Designing an antibody Fv against the fungal protein YALI0F18403p

Target sequence: MKIKIKTLIGKEIEMDVEPEDQISVLKEKIEELEGIPPAQQRLVFTGKQLQDEKTIAENKIEAGASLHLVLALRGGN

Starting Fv, with heavy (H:) and light (L:) chains each numbered sequentially: VH: EVQLVESGGGLVQPGGSLRLSCAASGFDFEYYKMNWVRQAPGKGLEWVSWIVIILNTTYYADSVKGRFTISRDNAKNSLSLQMNSLRDEDTAVYYCARYATDGYILSLDVWGQGTTVTVSS VL: DIQMTQSPSSVSASVGDRVTITCRASQGIDDDLAWYQQKPGKAPKFLIYAASNLASGVPSRFSGSGSGTDFTLTISSLQPEDFATYYCLQDDGRTYTFGGGTKVEIK

Folding the sequences together gives this model.
Amino acid sequence: MKIKIKTLIGKEIEMDVEPEDQISVLKEKIEELEGIPPAQQRLVFTGKQLQDEKTIAENKIEAGASLHLVLALRGGN
Amino acid sequence: EVQLVESGGGLVQPGGSLRLSCAASGFDFEYYKMNWVRQAPGKGLEWVSWIVIILNTTYYADSVKGRFTISRDNAKNSLSLQMNSLRDEDTAVYYCARYATDGYILSLDVWGQGTTVTVSS
Amino acid sequence: DIQMTQSPSSVSASVGDRVTITCRASQGIDDDLAWYQQKPGKAPKFLIYAASNLASGVPSRFSGSGSGTDFTLTISSLQPEDFATYYCLQDDGRTYTFGGGTKVEIK
Repeated sequence: MKIKIKTLIGKEIEMDVEPEDQISVLKEKIEELEGIPPAQQRLVFTGKQLQDEKTIAENKIEAGASLHLVLALRGGN
Repeated sequence: EVQLVESGGGLVQPGGSLRLSCAASGFDFEYYKMNWVRQAPGKGLEWVSWIVIILNTTYYADSVKGRFTISRDNAKNSLSLQMNSLRDEDTAVYYCARYATDGYILSLDVWGQGTTVTVSS
Repeated sequence: DIQMTQSPSSVSASVGDRVTITCRASQGIDDDLAWYQQKPGKAPKFLIYAASNLASGVPSRFSGSGSGTDFTLTISSLQPEDFATYYCLQDDGRTYTFGGGTKVEIK
């Protein structure tokens, strides 16, 4: 299924994901596309930070969902 | 305590220039997207510009493009707005505002108290 | 650019009343909407993010709802300190658009 990821500068990234994919897998896919290490990524959906060990399905993320990527440049934020 | 303090407002004639400053304290300033927002007397809020350190990216409202320049000095925890070719419609209170990236808040979470710019002949 | 239409422009209400304020976006904005409170001579105060999440320290009588184009701020039981002007803000990551504001006044 396709989802969208918005960055702080308004760039949108489209990605194909599966419901069983963990959020950690999504962060690895973002690294492949954007070069940002997963440890520096924070993904936000519906005002909540997504946990690496949870799946797409567990977070109720469906096709066409829009996520936010923020950068934790020093391990925080 | 997170604080933003604006300065540099004043009275200026049309066509003139002013430089606004915003002193930031209580957070790691360089990692935040920073904004200017203005409010004309008796009117609503209007976003003016933002700057983020990543890629040194800036963006402006159409009403100020080519006339205003946002900048930041991360060593001094300072945000600036250079305003040139000022017009009557630029009269407003100018607020400095931080875009939160802490945790999961994606909004303008901390505001200064504003500095007043009056453009009058 | 996205326009935000906020209504009503003002509402007259009494302490204890339920007050509802709406914002409509000119196109879909998912849940990328925030609410702010502003009192005269003061900076805006952050209330709600991502359409429905309360900012830290905001009383539970405030709530937000909506997604897509239609959004609502509700004050379930108006208190004396809630008389203020309220703004919605749309954030598409590139530009920010405020609604025109709603002034909540003492009846």

Every structure and outcome below comes from computational prediction, and none has been confirmed by experiment.

1. With histidine in place of L:Ala50, does the Fv bind less or more avidly than the starting design, our first baseline? Prediction: about equally avidly. The starting design cannot be placed reliably on the target. The new histidine, in CDR-L2, only grazes target Thr46 and Gly47, perhaps too lightly for its larger side chain to matter. Alanine stays.

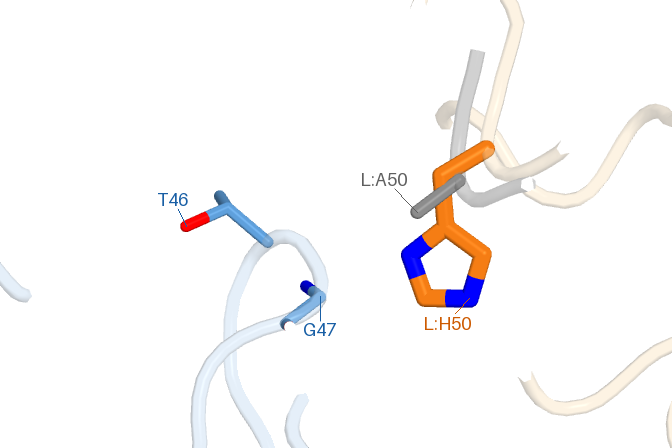
Histidine in place of L:Ala50 near target Thr46 and Gly47, with the old side chain gray, the new one orange and target residues blue. Only one of the repeated predictions is pictured each time, with dashes for its possible hydrogen bonds; the text goes by what most predictions agree on, which may be fewer bonds.

2. Is a variant with lysine in place of L:Asp32 worth synthesizing if the goal is tighter binding? Prediction: no, it probably binds worse. The replacement reverses a charge in CDR-L1. Neither version settles into a dependable pose, so there are no contacts to explain the loss. Aspartate stays.

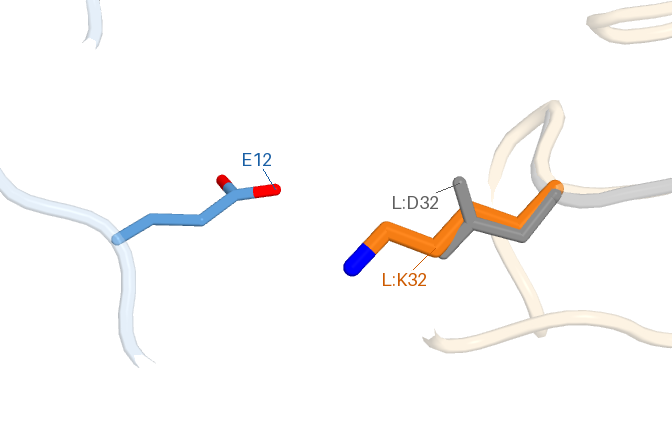
Lysine in place of L:Asp32 near target Glu12, with the old binder laid onto the new pose.

3. Would valine in place of H:Thr101, together with tyrosine in place of L:Asp30, be a step backward? Prediction: no, a step forward. The Fv now takes a definite position, with the CDR-H3 valine against target Leu8 and the CDR-L1 tyrosine against target Ser66. Valine exchanges threonine's hydroxyl for a methyl, which suits a leucine neighbor, while tyrosine offers a broad ring for packing. Either or both could account for the gain, and both enter the baseline.

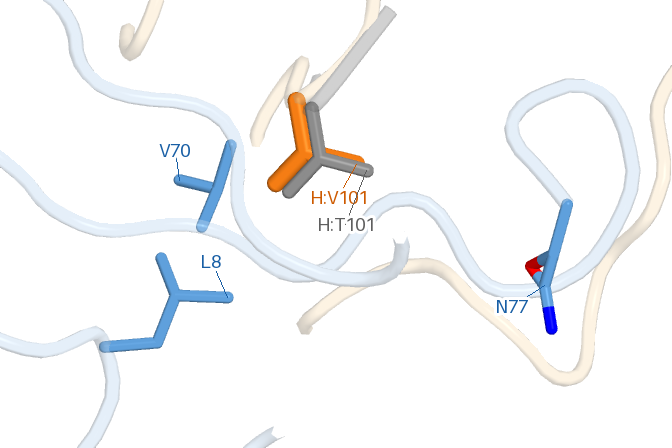
Valine in place of H:Thr101, with target Leu8, Val70 and Asn77.

4. Does leucine in place of L:Asp31 make binding less or more avid than the baseline's? Prediction: about equally avid. In CDR-L1, aspartate just brushes target Thr46, whereas leucine rests against it. Neighboring L:Tyr30 also picks up target Phe45 and Ala65. The extra contact brings no clear benefit, and the replacement is dropped.

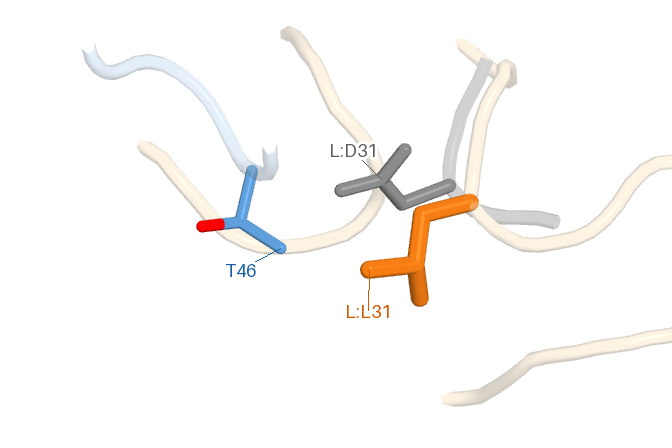
Leucine in place of L:Asp31, beside target Thr46.

5. For tighter binding, is methionine in place of H:Tyr99 worth making? Prediction: no, it probably binds far worse. This CDR-H3 tyrosine lies against target Leu8, and with methionine the complex loses its reliable arrangement. Methionine is hydrophobic but flexible, which suggests that the position needs tyrosine's rigid ring or its hydroxyl. Tyrosine stays.

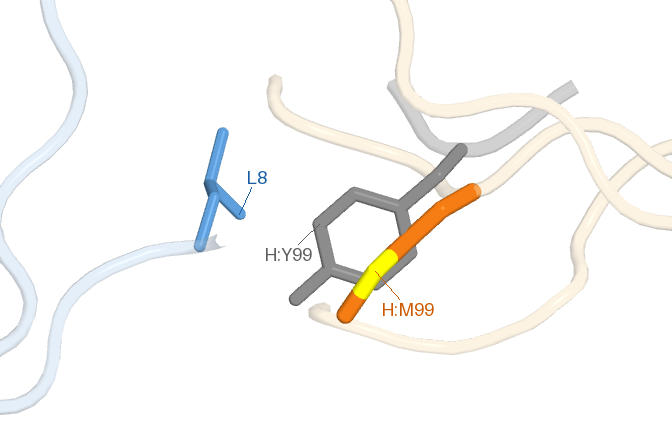
Methionine in place of H:Tyr99, with target Leu8.

6. Would valine in place of H:Thr57 set this binder back? Prediction: no, it is more like standing still. The two side chains have nearly the same branched shape, and each meets target Ile9 from CDR-H2. That likeness may explain why little changes here. The baseline keeps threonine.

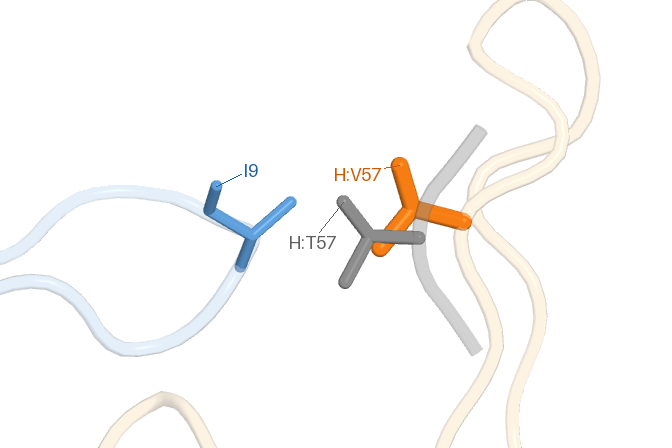
Valine in place of H:Thr57, beside target Ile9.

7. With asparagine in place of H:Leu106, is the target held less or more avidly? Prediction: far less avidly. The CDR-H3 leucine sits on Val44 and His68, both in the target's strands, while the asparagine variant has no trustworthy pose. A polar amide is probably a poor cover for this surface, because burying it sacrifices hydrogen bonds to water. Leucine stays.

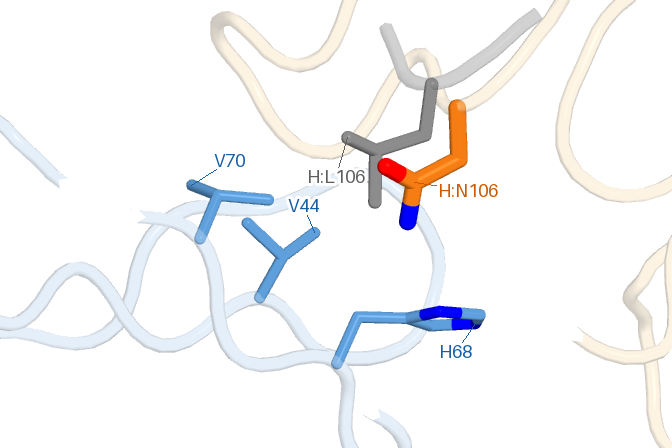
Asparagine in place of H:Leu106, laid onto the earlier design's pose, with target Val44, His68 and Val70.

8. Is serine in place of L:Asn53 worth synthesizing for a tighter grip? Prediction: no, it probably binds worse. The CDR-L2 asparagine only skims target Thr46 and Gly47, yet with the shorter serine the Fv's placement becomes uncertain. Such faint contact does not readily explain the loss. Asparagine stays.

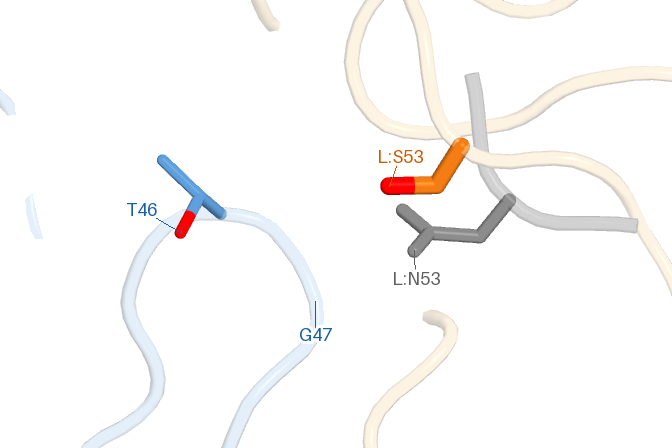
Serine in place of L:Asn53, with target Thr46 and Gly47.

9. Would glutamate in place of H:Gly103 be a step backward? Prediction: no, more like staying put. The CDR-H3 glycine lightly touches target Arg42, Val44 and Gln49. Glutamate finds no lasting partner, despite that arginine's opposite charge. Next door, H:Tyr104 leaves target Lys48, gains packing against Arg42 and Val44, and hydrogen-bonds to Gln49. These shifts may cancel out, and glycine stays.

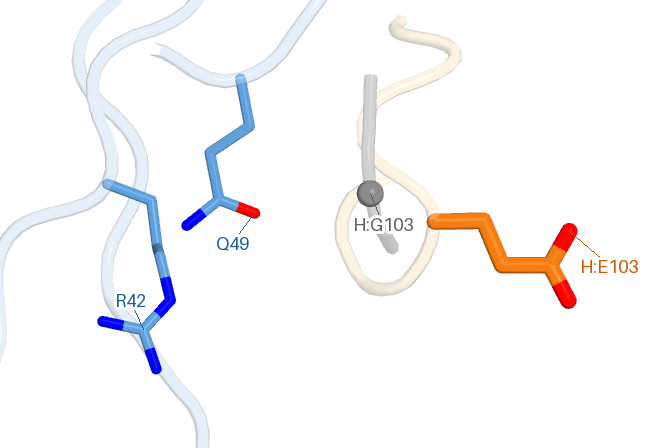
Glutamate in place of H:Gly103, with target Arg42 and Gln49.

10. With phenylalanine in place of L:Tyr30 and aspartate in place of L:Gly93, does the Fv bind less or more avidly? Prediction: far less avidly. In the baseline, the tyrosine leans on target Ser66, and the CDR-L3 glycine forms a backbone-to-backbone hydrogen bond with target Gly10. The variant cannot be positioned with confidence. Aspartate may crowd that close backbone approach, or the missing hydroxyl may matter, but the trial cannot separate the two. Neither replacement is kept.

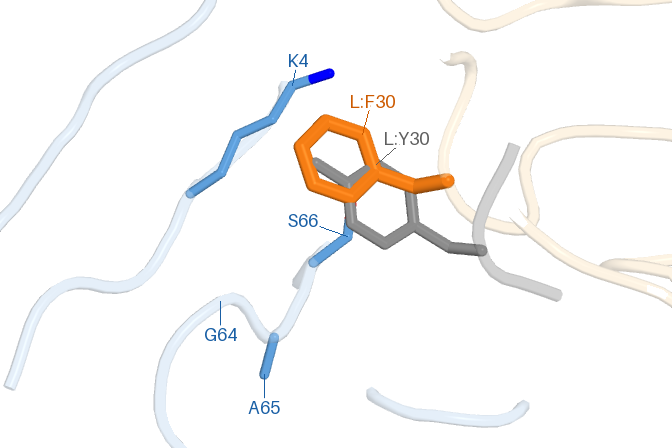
Phenylalanine in place of L:Tyr30, with target Lys4, Gly64, Ala65 and Ser66.

11. If tighter binding is the aim, does glutamine in place of L:Asp92 merit synthesis? Prediction: yes, it is likely worth it. The CDR-L3 aspartate hardly reaches target Lys6. Glutamine hydrogen-bonds to that lysine through its backbone and also bonds to target Glu12, plausibly because a longer, neutral amide can pair with a carboxylate that aspartate would repel. The backbone of L:Asp91 gains a bond to target Lys6 and H:Leu106 reaches target Val70, although L:Gly93 loses its bond to target Gly10. Glutamine joins the baseline.

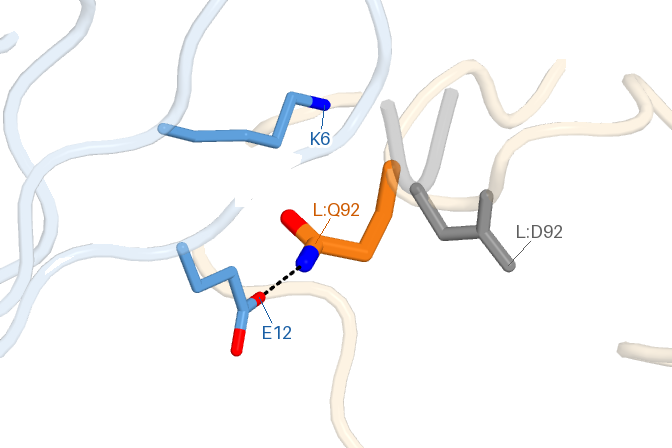
Glutamine in place of L:Asp92, with target Lys6 and Glu12.

12. Would leucine in place of H:Tyr104 be a step backward? Prediction: yes, binding worsens. The CDR-H3 tyrosine spreads across target Val44, Gly47 and Lys48, whereas leucine settles only against Gln49. The smaller side chain apparently cannot cover the same stretch of surface. Tyrosine stays.

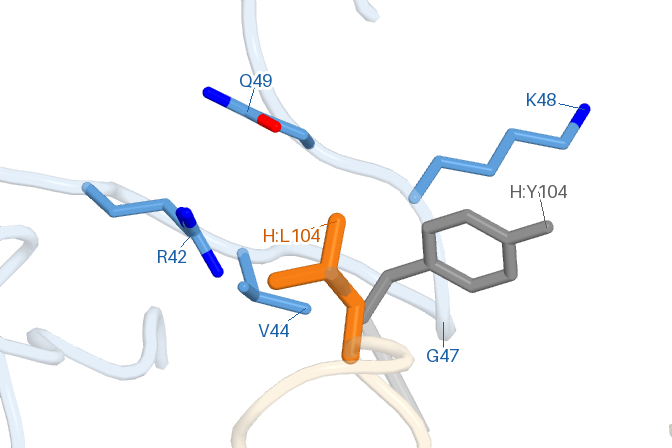
Leucine in place of H:Tyr104, with target Arg42, Val44, Gly47, Lys48 and Gln49.

13. On the present baseline, does valine in place of H:Thr57 give less or more avid binding? Prediction: more avid. Both residues again contact target Ile9, but now their surroundings shift. H:Val52 takes over from H:Ile54 against target Leu8 and Ile9, and L:Arg94 hydrogen-bonds to the backbone of that Ile9. The same replacement is neutral in trial 6, before L:Gln92 is present, so the value of a more hydrophobic residue here seems to depend on context. Valine is carried forward.

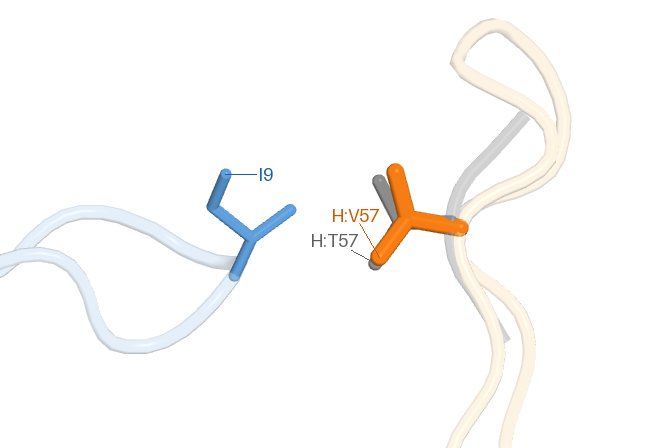
Valine in place of H:Thr57, next to target Ile9.

14. Is aspartate in place of H:Tyr32 worth making in pursuit of tighter binding? Prediction: yes, probably so. The CDR-H1 tyrosine has no consistent target contact, while aspartate forms a salt bridge with Arg74 in a target loop. This charge pairing is a plausible source of the gain. H:Val101 also reaches target Val70, while H:Val52 lets go of target Ile9 and H:Tyr104 leaves target Gly47 and Lys48. Aspartate enters the baseline.

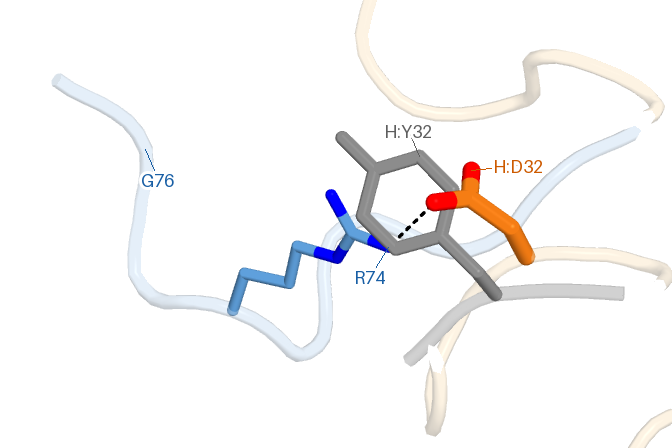
Aspartate in place of H:Tyr32, with target Arg74 and Gly76.

15. Would histidine in place of L:Asp31 set the binder back? Prediction: no, it is a step forward. A glancing touch on target Thr46 becomes real packing, and L:Ala50 closes on the same threonine, though the salt bridge from H:Asp32 to target Arg74 disappears. Leucine also removes the charge and meets this threonine in trial 4, without benefit, so the difference may lie in histidine's polar ring or in the changed baseline. Histidine is kept.

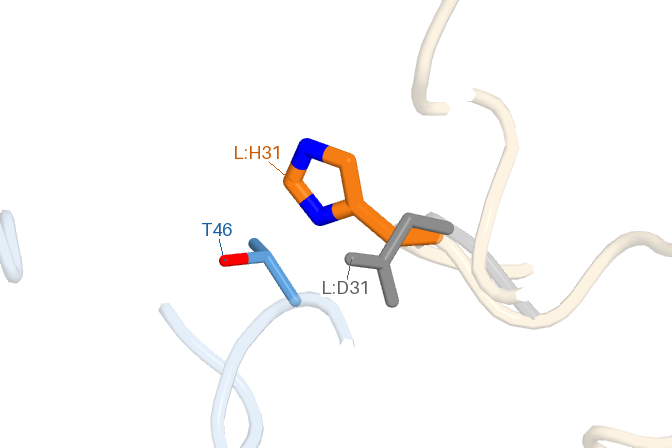
Histidine in place of L:Asp31, beside target Thr46.

16. With arginine in place of H:Tyr104, does the Fv bind less or more avidly than the baseline? Prediction: less avidly. By now the tyrosine hydrogen-bonds to target Arg42 and nestles among Arg42, Val44, Gln49 and Val70. Arginine merely brushes target Val44, Gly47, Lys48 and Gln49, and H:Tyr99 loses its contact with target Leu8. Repulsion from the target's positive residues may contribute, but uncharged leucine also fares worse here, which points to the loss of tyrosine's ring and hydroxyl. Tyrosine stays.

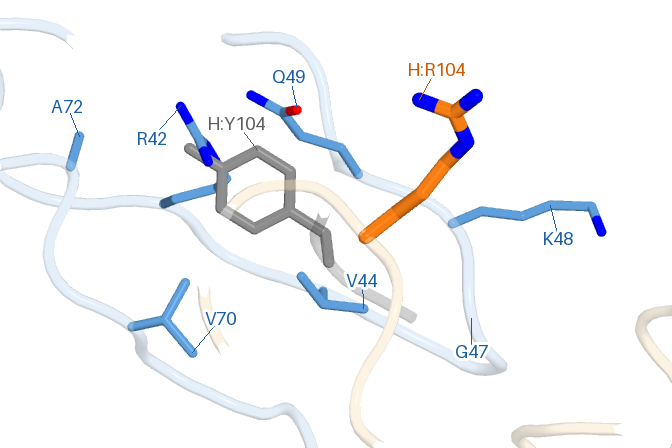
Arginine in place of H:Tyr104, with target Arg42, Val44, Gly47, Lys48, Gln49, Val70 and Ala72.

The best design is the baseline from trial 15, carrying H:Asp32, H:Val57, H:Val101, L:Tyr30, L:His31 and L:Gln92. It is predicted to bind far better than the starting design, and its interface is modelled with confidence.

Final sequence: VH: EVQLVESGGGLVQPGGSLRLSCAASGFDFEYDKMNWVRQAPGKGLEWVSWIVIILNVTYYADSVKGRFTISRDNAKNSLSLQMNSLRDEDTAVYYCARYAVDGYILSLDVWGQGTTVTVSS VL: DIQMTQSPSSVSASVGDRVTITCRASQGIYHDLAWYQQKPGKAPKFLIYAASNLASGVPSRFSGSGSGTDFTLTISSLQPEDFATYYCLQDQGRTYTFGGGTKVEIK

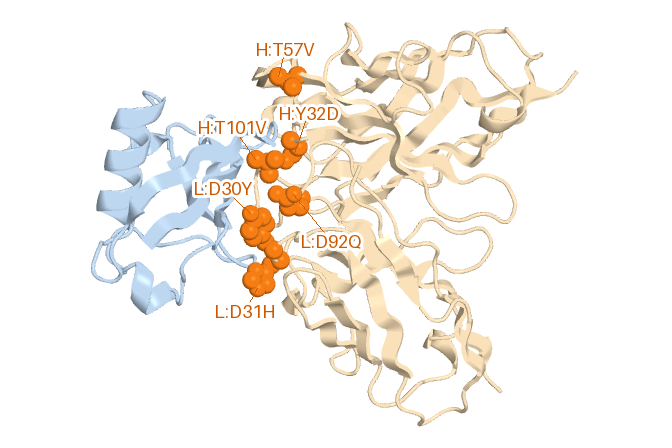
The whole final complex, with the target pale blue, the binder pale orange and the side chains that differ from the start as orange spheres.

What does this target want from a binder? The predictions favor hydrophobic and aromatic cover for its Leu8, Ile9, Val44 and Val70, supplied by the heavy chain. H:Tyr99, H:Val101 and H:Val52 gather around target Leu8, while H:Trp50 and H:Val57 meet Ile9. H:Leu106 provides a nonpolar side chain over target Val44 and His68, and H:Tyr104 combines broad ring packing with a hydrogen bond to target Arg42.

Around this center, they favor matched polar partners. L:Gln92 offers target Glu12 a neutral amide, and L:Asp32 pairs with target Lys6 and hydrogen-bonds to His68. Target Arg74 takes an acidic partner, which in the final model is H:Asp102, the bridge from H:Asp32 having gone. The rings of L:Tyr30 and L:His31 rest on target Ser66 and Thr46, respectively, and L:Asn53 bonds to that threonine's backbone.

The predictions argue against giving up the tyrosine rings at H:Tyr99 and H:Tyr104, putting a polar amide at H:Leu106, reversing the charge of L:Asp32 or shortening L:Asn53 to serine. They also disfavor phenylalanine at L:Tyr30 combined with aspartate at L:Gly93. Added contact alone does not ensure a predicted gain, and a replacement that looks neutral can deserve another trial once the baseline has changed.